The starting design is a 69-residue minibinder that lays two helices against a helical stretch near the end of its target, an HTH LytTR-type domain-containing protein from Bacteroidota. All structures and binding outcomes here are computed, and none has been measured.

Target: MVIDFSKQIGKKLAIVEKRKTRLIDIETITYLECDGYITTIYLINHEKIDVSKLLKQFENELTEYGFIRANHKSIVNPRFITGILATNCGKIIQINNSEIKVSRRKAFLFKIYTRN

Starting binder: PNYALLARVEREFEAFRPEMLATSAALDRFEGQVGEDDPELQRRSIAFEDYTLRRVDEFFDRFEAAENQ

The predicted pose of the binder on its target:
């Protein structure tokens, strides 16, 4: 029988640092936000981790786990969305005591959360 | 439930999503070329949002109708 190691160790995100590799439970990530070449990962315990890695690379790794790119700076875990506000300037996601604006080009990805 | 219709709507929705993601990515590249305040970018983004939200609603309505048959 071939053991599928992705299922045994899956749901962890590996962060390569100078002296070690840090493993983070993907289920604890609420959202990610970038500022240039630094991406900050926000966890449910309010810890944040700064990584020198592009948001696009995180998007490629996390889309299979249901994460959604909300705009050019943010990726959200929809499991932690606590609200969505419709404003005259677009939609705003409430998550982890923060608000994230949804780009018009990404709004359709969040439609299930606003459907009556 | 109309199971044949449910399967067809599901297939159409799964084809729709990557096509719209590709168009969304193309608009992101256009933004990189012209800047986020460009009037044509704004017009195309609003049209894309309106279109995709309407199409997603249509898919959900078709799912619901097929489930009730």
């Amino acid at each position: 029988m071939v053991i599928d190691f992705s299922k045994q160790i899956g749901k962890k995100l590996a962060i390569v640092e100078k002296r070690k590799t840090r493993l983070i439970d993907i289920e604890t990530i609420t959202y990610l936000e970038c500022d240039g070449y630094i991406t900050t990962i926000y966890l449910i315990n309010h810890e944040k981790i700064d990584v020198s890695k592009l948001l696009k690379q995180f998007e490629n790794e996390l889309t299979e786990y249901g994460f959604i790119r909300a705009n050019h700076k943010s990726i959200v875990n929809p499991r932690f969305i606590t609200g969505i506000l419709a404003t005259n300037c677009g939609k705003i996601i409430q998550i982890n005591n923060s608000e994230i604006k949804v780009s018009r080009r990404k709004a359709f990805l969040f439609k299930i959360y606003t459907r009556n | 439930p109309n199971y044949a219709l449910l399967a067809r709507v599901e297939r159409e929705f799964e084809a729709f999503r990557p096509e719209m993601l590709a168009t969304s990515a193309a608009l992101d590249r256009f933004e990189g070329q012209v800047g986020e305040d460009d009037p044509e970018l704004q017009r195309r983004s609003i049209a894309f949002e309106d279109y995709t939200l309407r199409r997603v609603d249509e898919f959900f309505d078709r799912f619901e109708a097929a489930e009730n048959q």

Both binder helices meet the target's R105 and F108, and the second also runs past its R104, K111 and R115. Each mutant makes one substitution in the binder and is compared with the current lead, initially this starting design.

E49F replaces a second-helix glutamate that forms a salt bridge with the target's R104 and rests against A107. In silico, it looks like a major downgrade. No reliable pose emerges, so there are no new contacts to read, but trading a charge pair for a bulky neutral ring is a plausible cause.

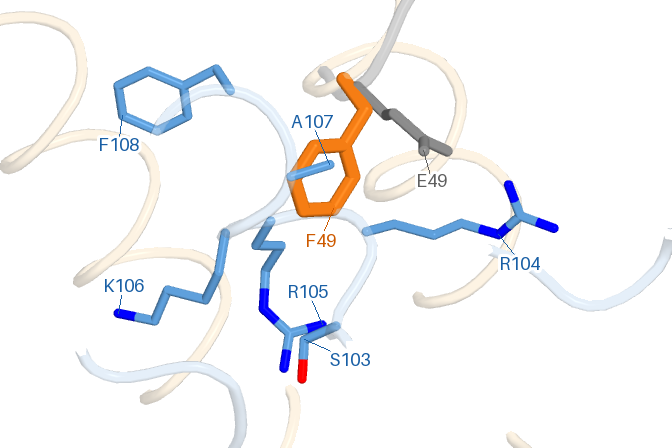
E49F laid onto the earlier pose beside target residues S103 through F108, with the old side chain gray, the new one orange and the target blue. These views use one predicted model apiece and draw its polar contacts as dashes; the text follows the consensus of the predictions, so the two can differ.

F48Y adds a hydroxyl to a second-helix ring that lies against the target's R105 and F108. Predicted affinity goes down. Tyrosine keeps both contacts, but the binder loses S24's hydrogen bond to the R105 backbone and D28's salt bridge to target K106. The hydroxyl may nudge the first helix out of place.

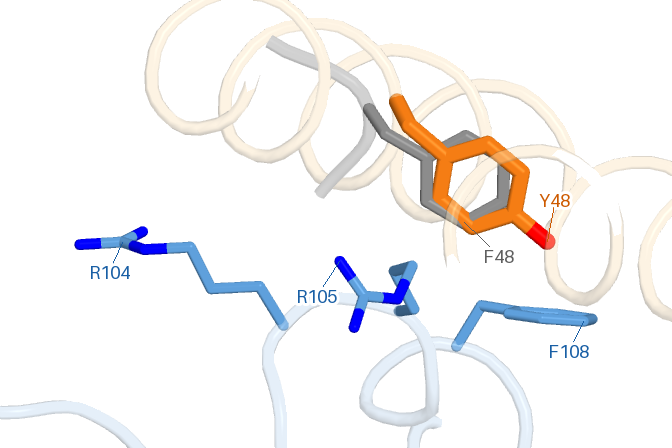
F48Y with the target's R104, R105 and F108.

T52A trims a second-helix threonine that touches the target's F108. Per the model, affinity probably stays about the same. Alanine still reaches F108, and the binder's F13 and F60 pick up target M1. Threonine's branch seems dispensable.

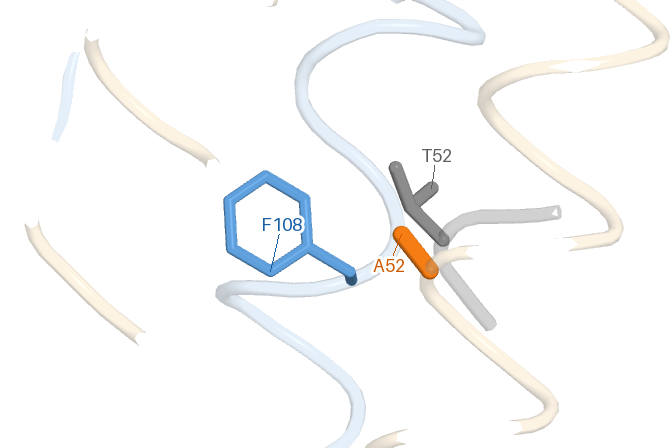
T52A with the target's F108.

M20V changes a first-helix methionine that also leans on the target's F108. Binding is expected to weaken. The contact survives, though a shorter, branched valine may cover the ring less well and is less comfortable in a helix.

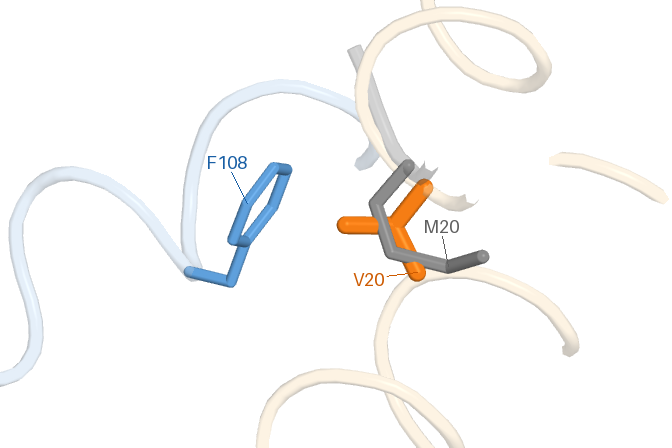
M20V with the target's F108.

L41A shortens a second-helix leucine that only grazes the target's R105. The computed result is a downgrade. Alanine makes no stable target contact, and the binder's S24, D28 and S45 lose interactions with R105, K106 and R104, respectively. New contacts with target M1 and F108 do not compensate. Leucine may help by bracing the binder's helices.

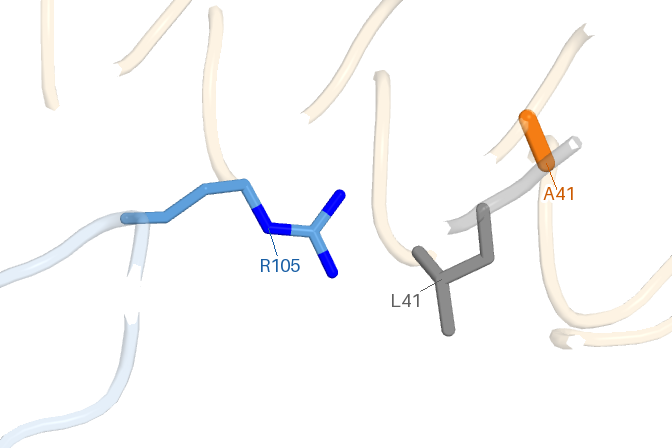
L41A with the target's R105.

D57H replaces a second-helix aspartate that pairs with both K111 and R115 on the target. Predicted affinity drops. Histidine holds neither partner, and the binder's D61 also lets go of R115, although its F13 gains target M1. A mostly neutral ring is probably a poor substitute for an acid here.

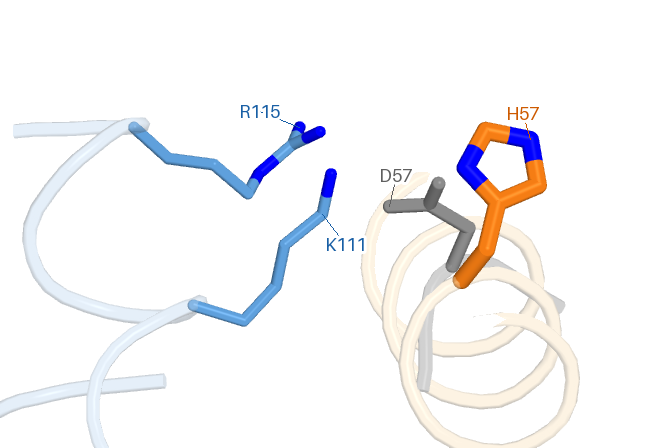
D57H with the target's K111 and R115.

S24L swaps out the first-helix serine that hydrogen-bonds to the backbone of target R105. The model suggests this lowers affinity. Leucine touches the target's R105, K106 and F108, but the hydrogen bond is gone. The binder's L21 also loses F108 and L109, and its S45 stops resting on R104, as though the added bulk props the surfaces apart.

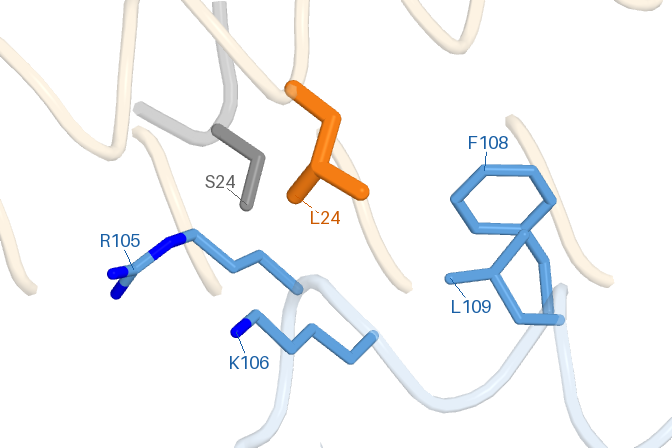
S24L with the target's R105, K106, F108 and L109.

S24M puts a longer, more flexible side chain in place of that same backbone-binding serine. Binding is expected to fall below the current lead's. Methionine reaches everything leucine did, plus target L109, yet gives up the same hydrogen bond and neighboring contacts. Touching more of the target apparently does not make up for a small, well-placed hydroxyl.

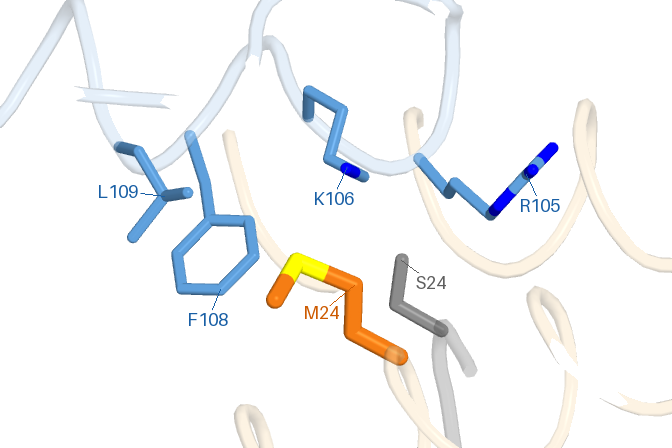
S24M with the target's R105, K106, F108 and L109.

D57R reverses the charge of the aspartate bridging the target's K111 and R115. In silico, this is a severe setback. The model cannot settle on a trustworthy pose, plausibly because arginine brings positive charge to a spot already flanked by it.

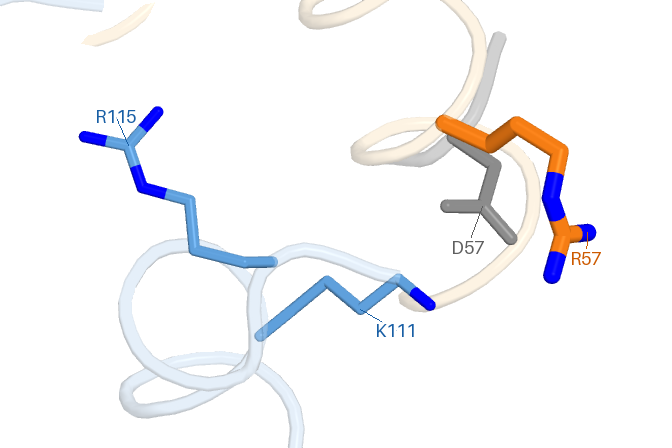
D57R with the target's K111 and R115.

V56Y enlarges a second-helix valine that sits against the target's K111. The affinity prediction points down. Tyrosine keeps K111 and adds F108, while the binder's S24 and D28 gain some packing. However, its L21 loses target L109, and its S45 loses both R104 and the hydrogen bond to R105. The large ring may shift how the whole binder sits.

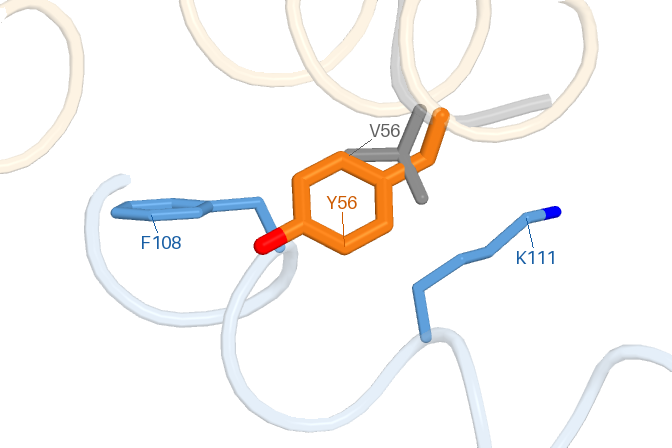
V56Y with the target's F108 and K111.

T52S removes a methyl group from the threonine touching the target's F108. Per the model, this probably boosts affinity, and the mutant becomes the current lead. Serine still touches F108, while the binder's D61 loses its salt bridge to target R115, so the contacts do not explain the gain. Since alanine made little difference, a hydroxyl without the branch may be what suits this spot.

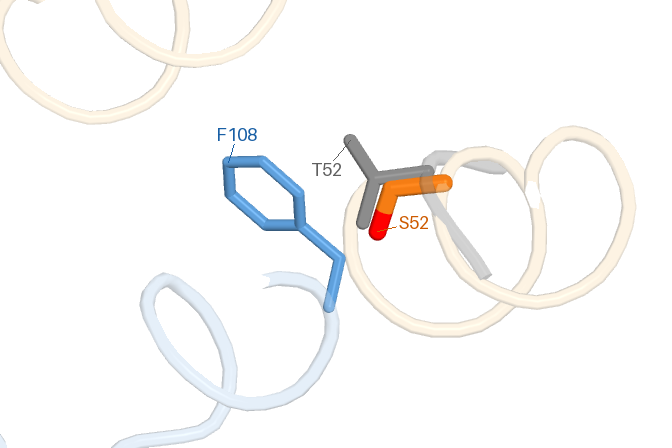
T52S with the target's F108.

F48P, made with T52S in place, exchanges the ring lying against the target's R105 and F108 for proline. Binding is expected to fall sharply. No dependable pose is found. Proline removes the aromatic surface and probably disrupts the second helix too.

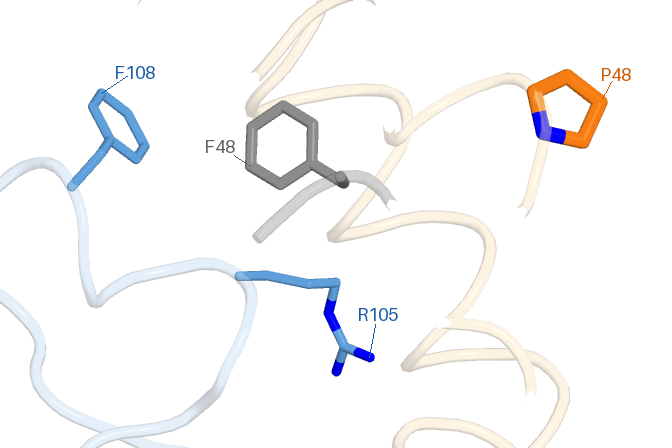
F48P laid onto the earlier pose beside the target's R105 and F108.

F60D puts an acid in place of a second-helix phenylalanine that contacts the target's K111, I112 and R115 in the current lead. Computationally, it looks like a step back. Aspartate forms a salt bridge with R115 but loses K111 and I112, and the binder's L53 slips off target A107. The new charge pair seems worth less than the ring's hydrophobic cover.

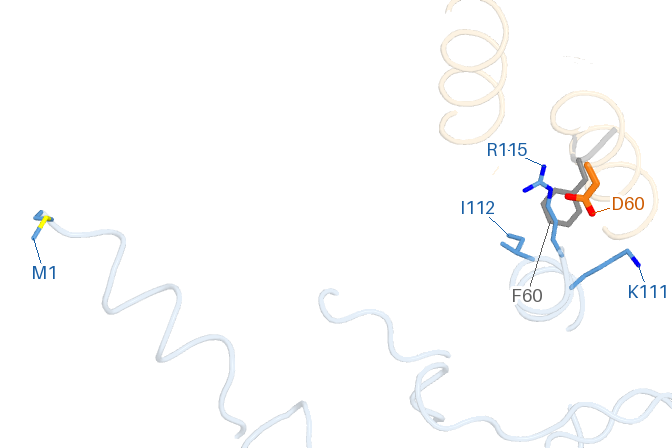
F60D with the target's M1, K111, I112 and R115.

L53E puts an acid in place of a second-helix leucine nestled against the target's A107, F108 and K111. Predicted affinity goes up, making T52S+L53E the current lead. Glutamate keeps all three contacts and adds a salt bridge to K91, on a target strand. The binder's E49 now pairs with K91 too, and its D61 and E64 pair with R115. Glutamate is probably long enough to pack much as leucine did while delivering a charge to the lysine.

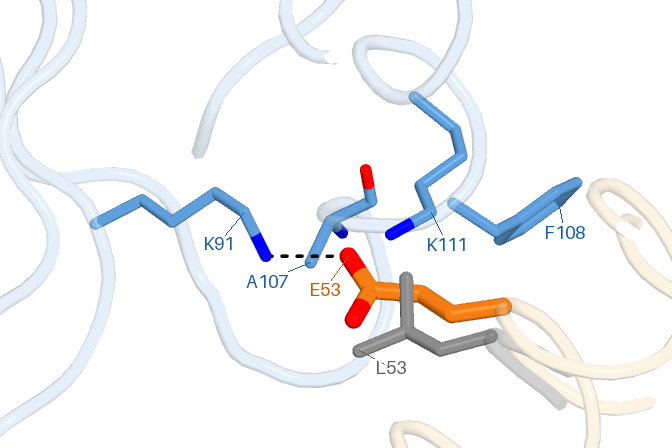
L53E with the target's K91, A107, F108 and K111.

D57V gives the aspartate paired with the target's K111 and R115 a hydrophobic replacement. The model indicates that this probably lowers affinity. Valine touches K111 but forms neither salt bridge, and the binder's F13, F60 and F63 all lose target M1. As with histidine and arginine, the missing negative charge is the likely problem.

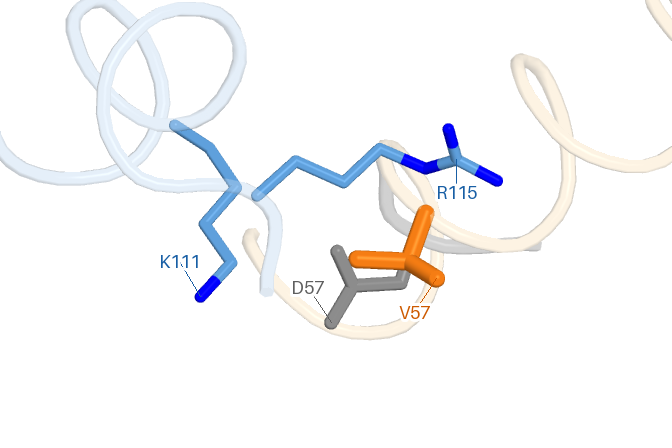
D57V with the target's K111 and R115.

F60Y adds a hydroxyl to the ring that now touches the target's M1, I112 and R115. Binding is expected to stay about level, and the current lead is kept. Tyrosine holds I112 and R115 but loses M1, as do the binder's F13 and F63. Set beside F60D, this suggests that the ring matters more than reaching M1.

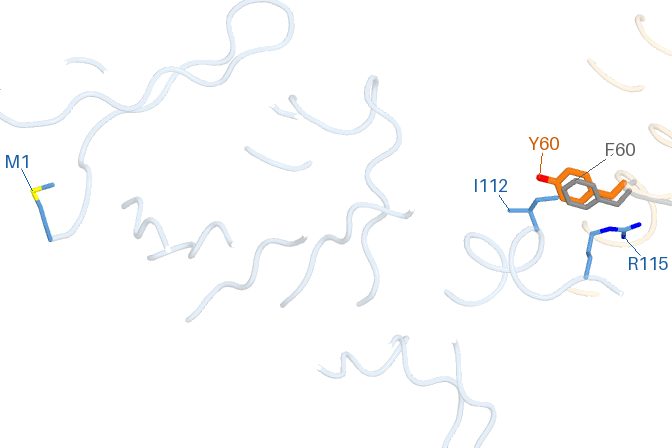
F60Y with the target's M1, I112 and R115.

The best design overall is T52S+L53E, which has a confidently modelled interface and is predicted to bind far better than the start.

Final binder: PNYALLARVEREFEAFRPEMLATSAALDRFEGQVGEDDPELQRRSIAFEDYSERRVDEFFDRFEAAENQ

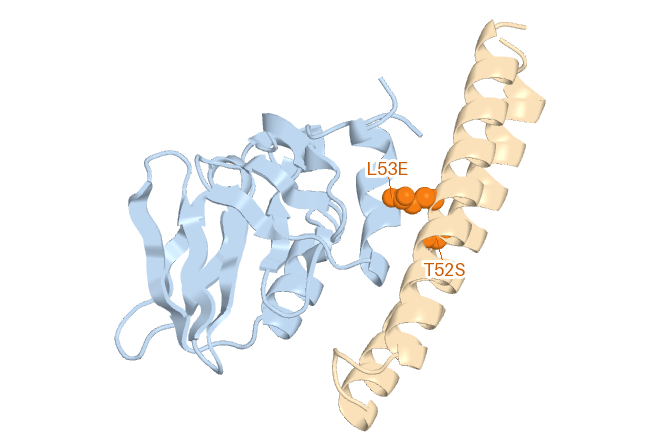
The final complex, with the target pale blue, the binder pale orange and the side chains changed by T52S+L53E as orange spheres.

For this target, the predictions favor a binder that covers the hydrophobic surface around F108 and I112 and meets the surrounding positive charges with acids. That means binder E49 facing target R104 and K91, E53 reaching K91, and D57 between K111 and R115. The binder's D28 and E31 also pair with R105, and its D61 and E64 with R115, though those positions were not varied.

For packing, the predictions favor phenylalanine at binder position 48, an aromatic ring at 60, methionine at 20 and a compact valine at 56, with leucine kept at 41 at the edge of the interface. Small serines suit both 24, which bonds to the target's R105 backbone, and 52, beside its F108. They argue against removing the acid at 49 or 57, adding bulk at 24 or 56, putting tyrosine or proline at 48, and giving up the ring at 60 for a salt bridge.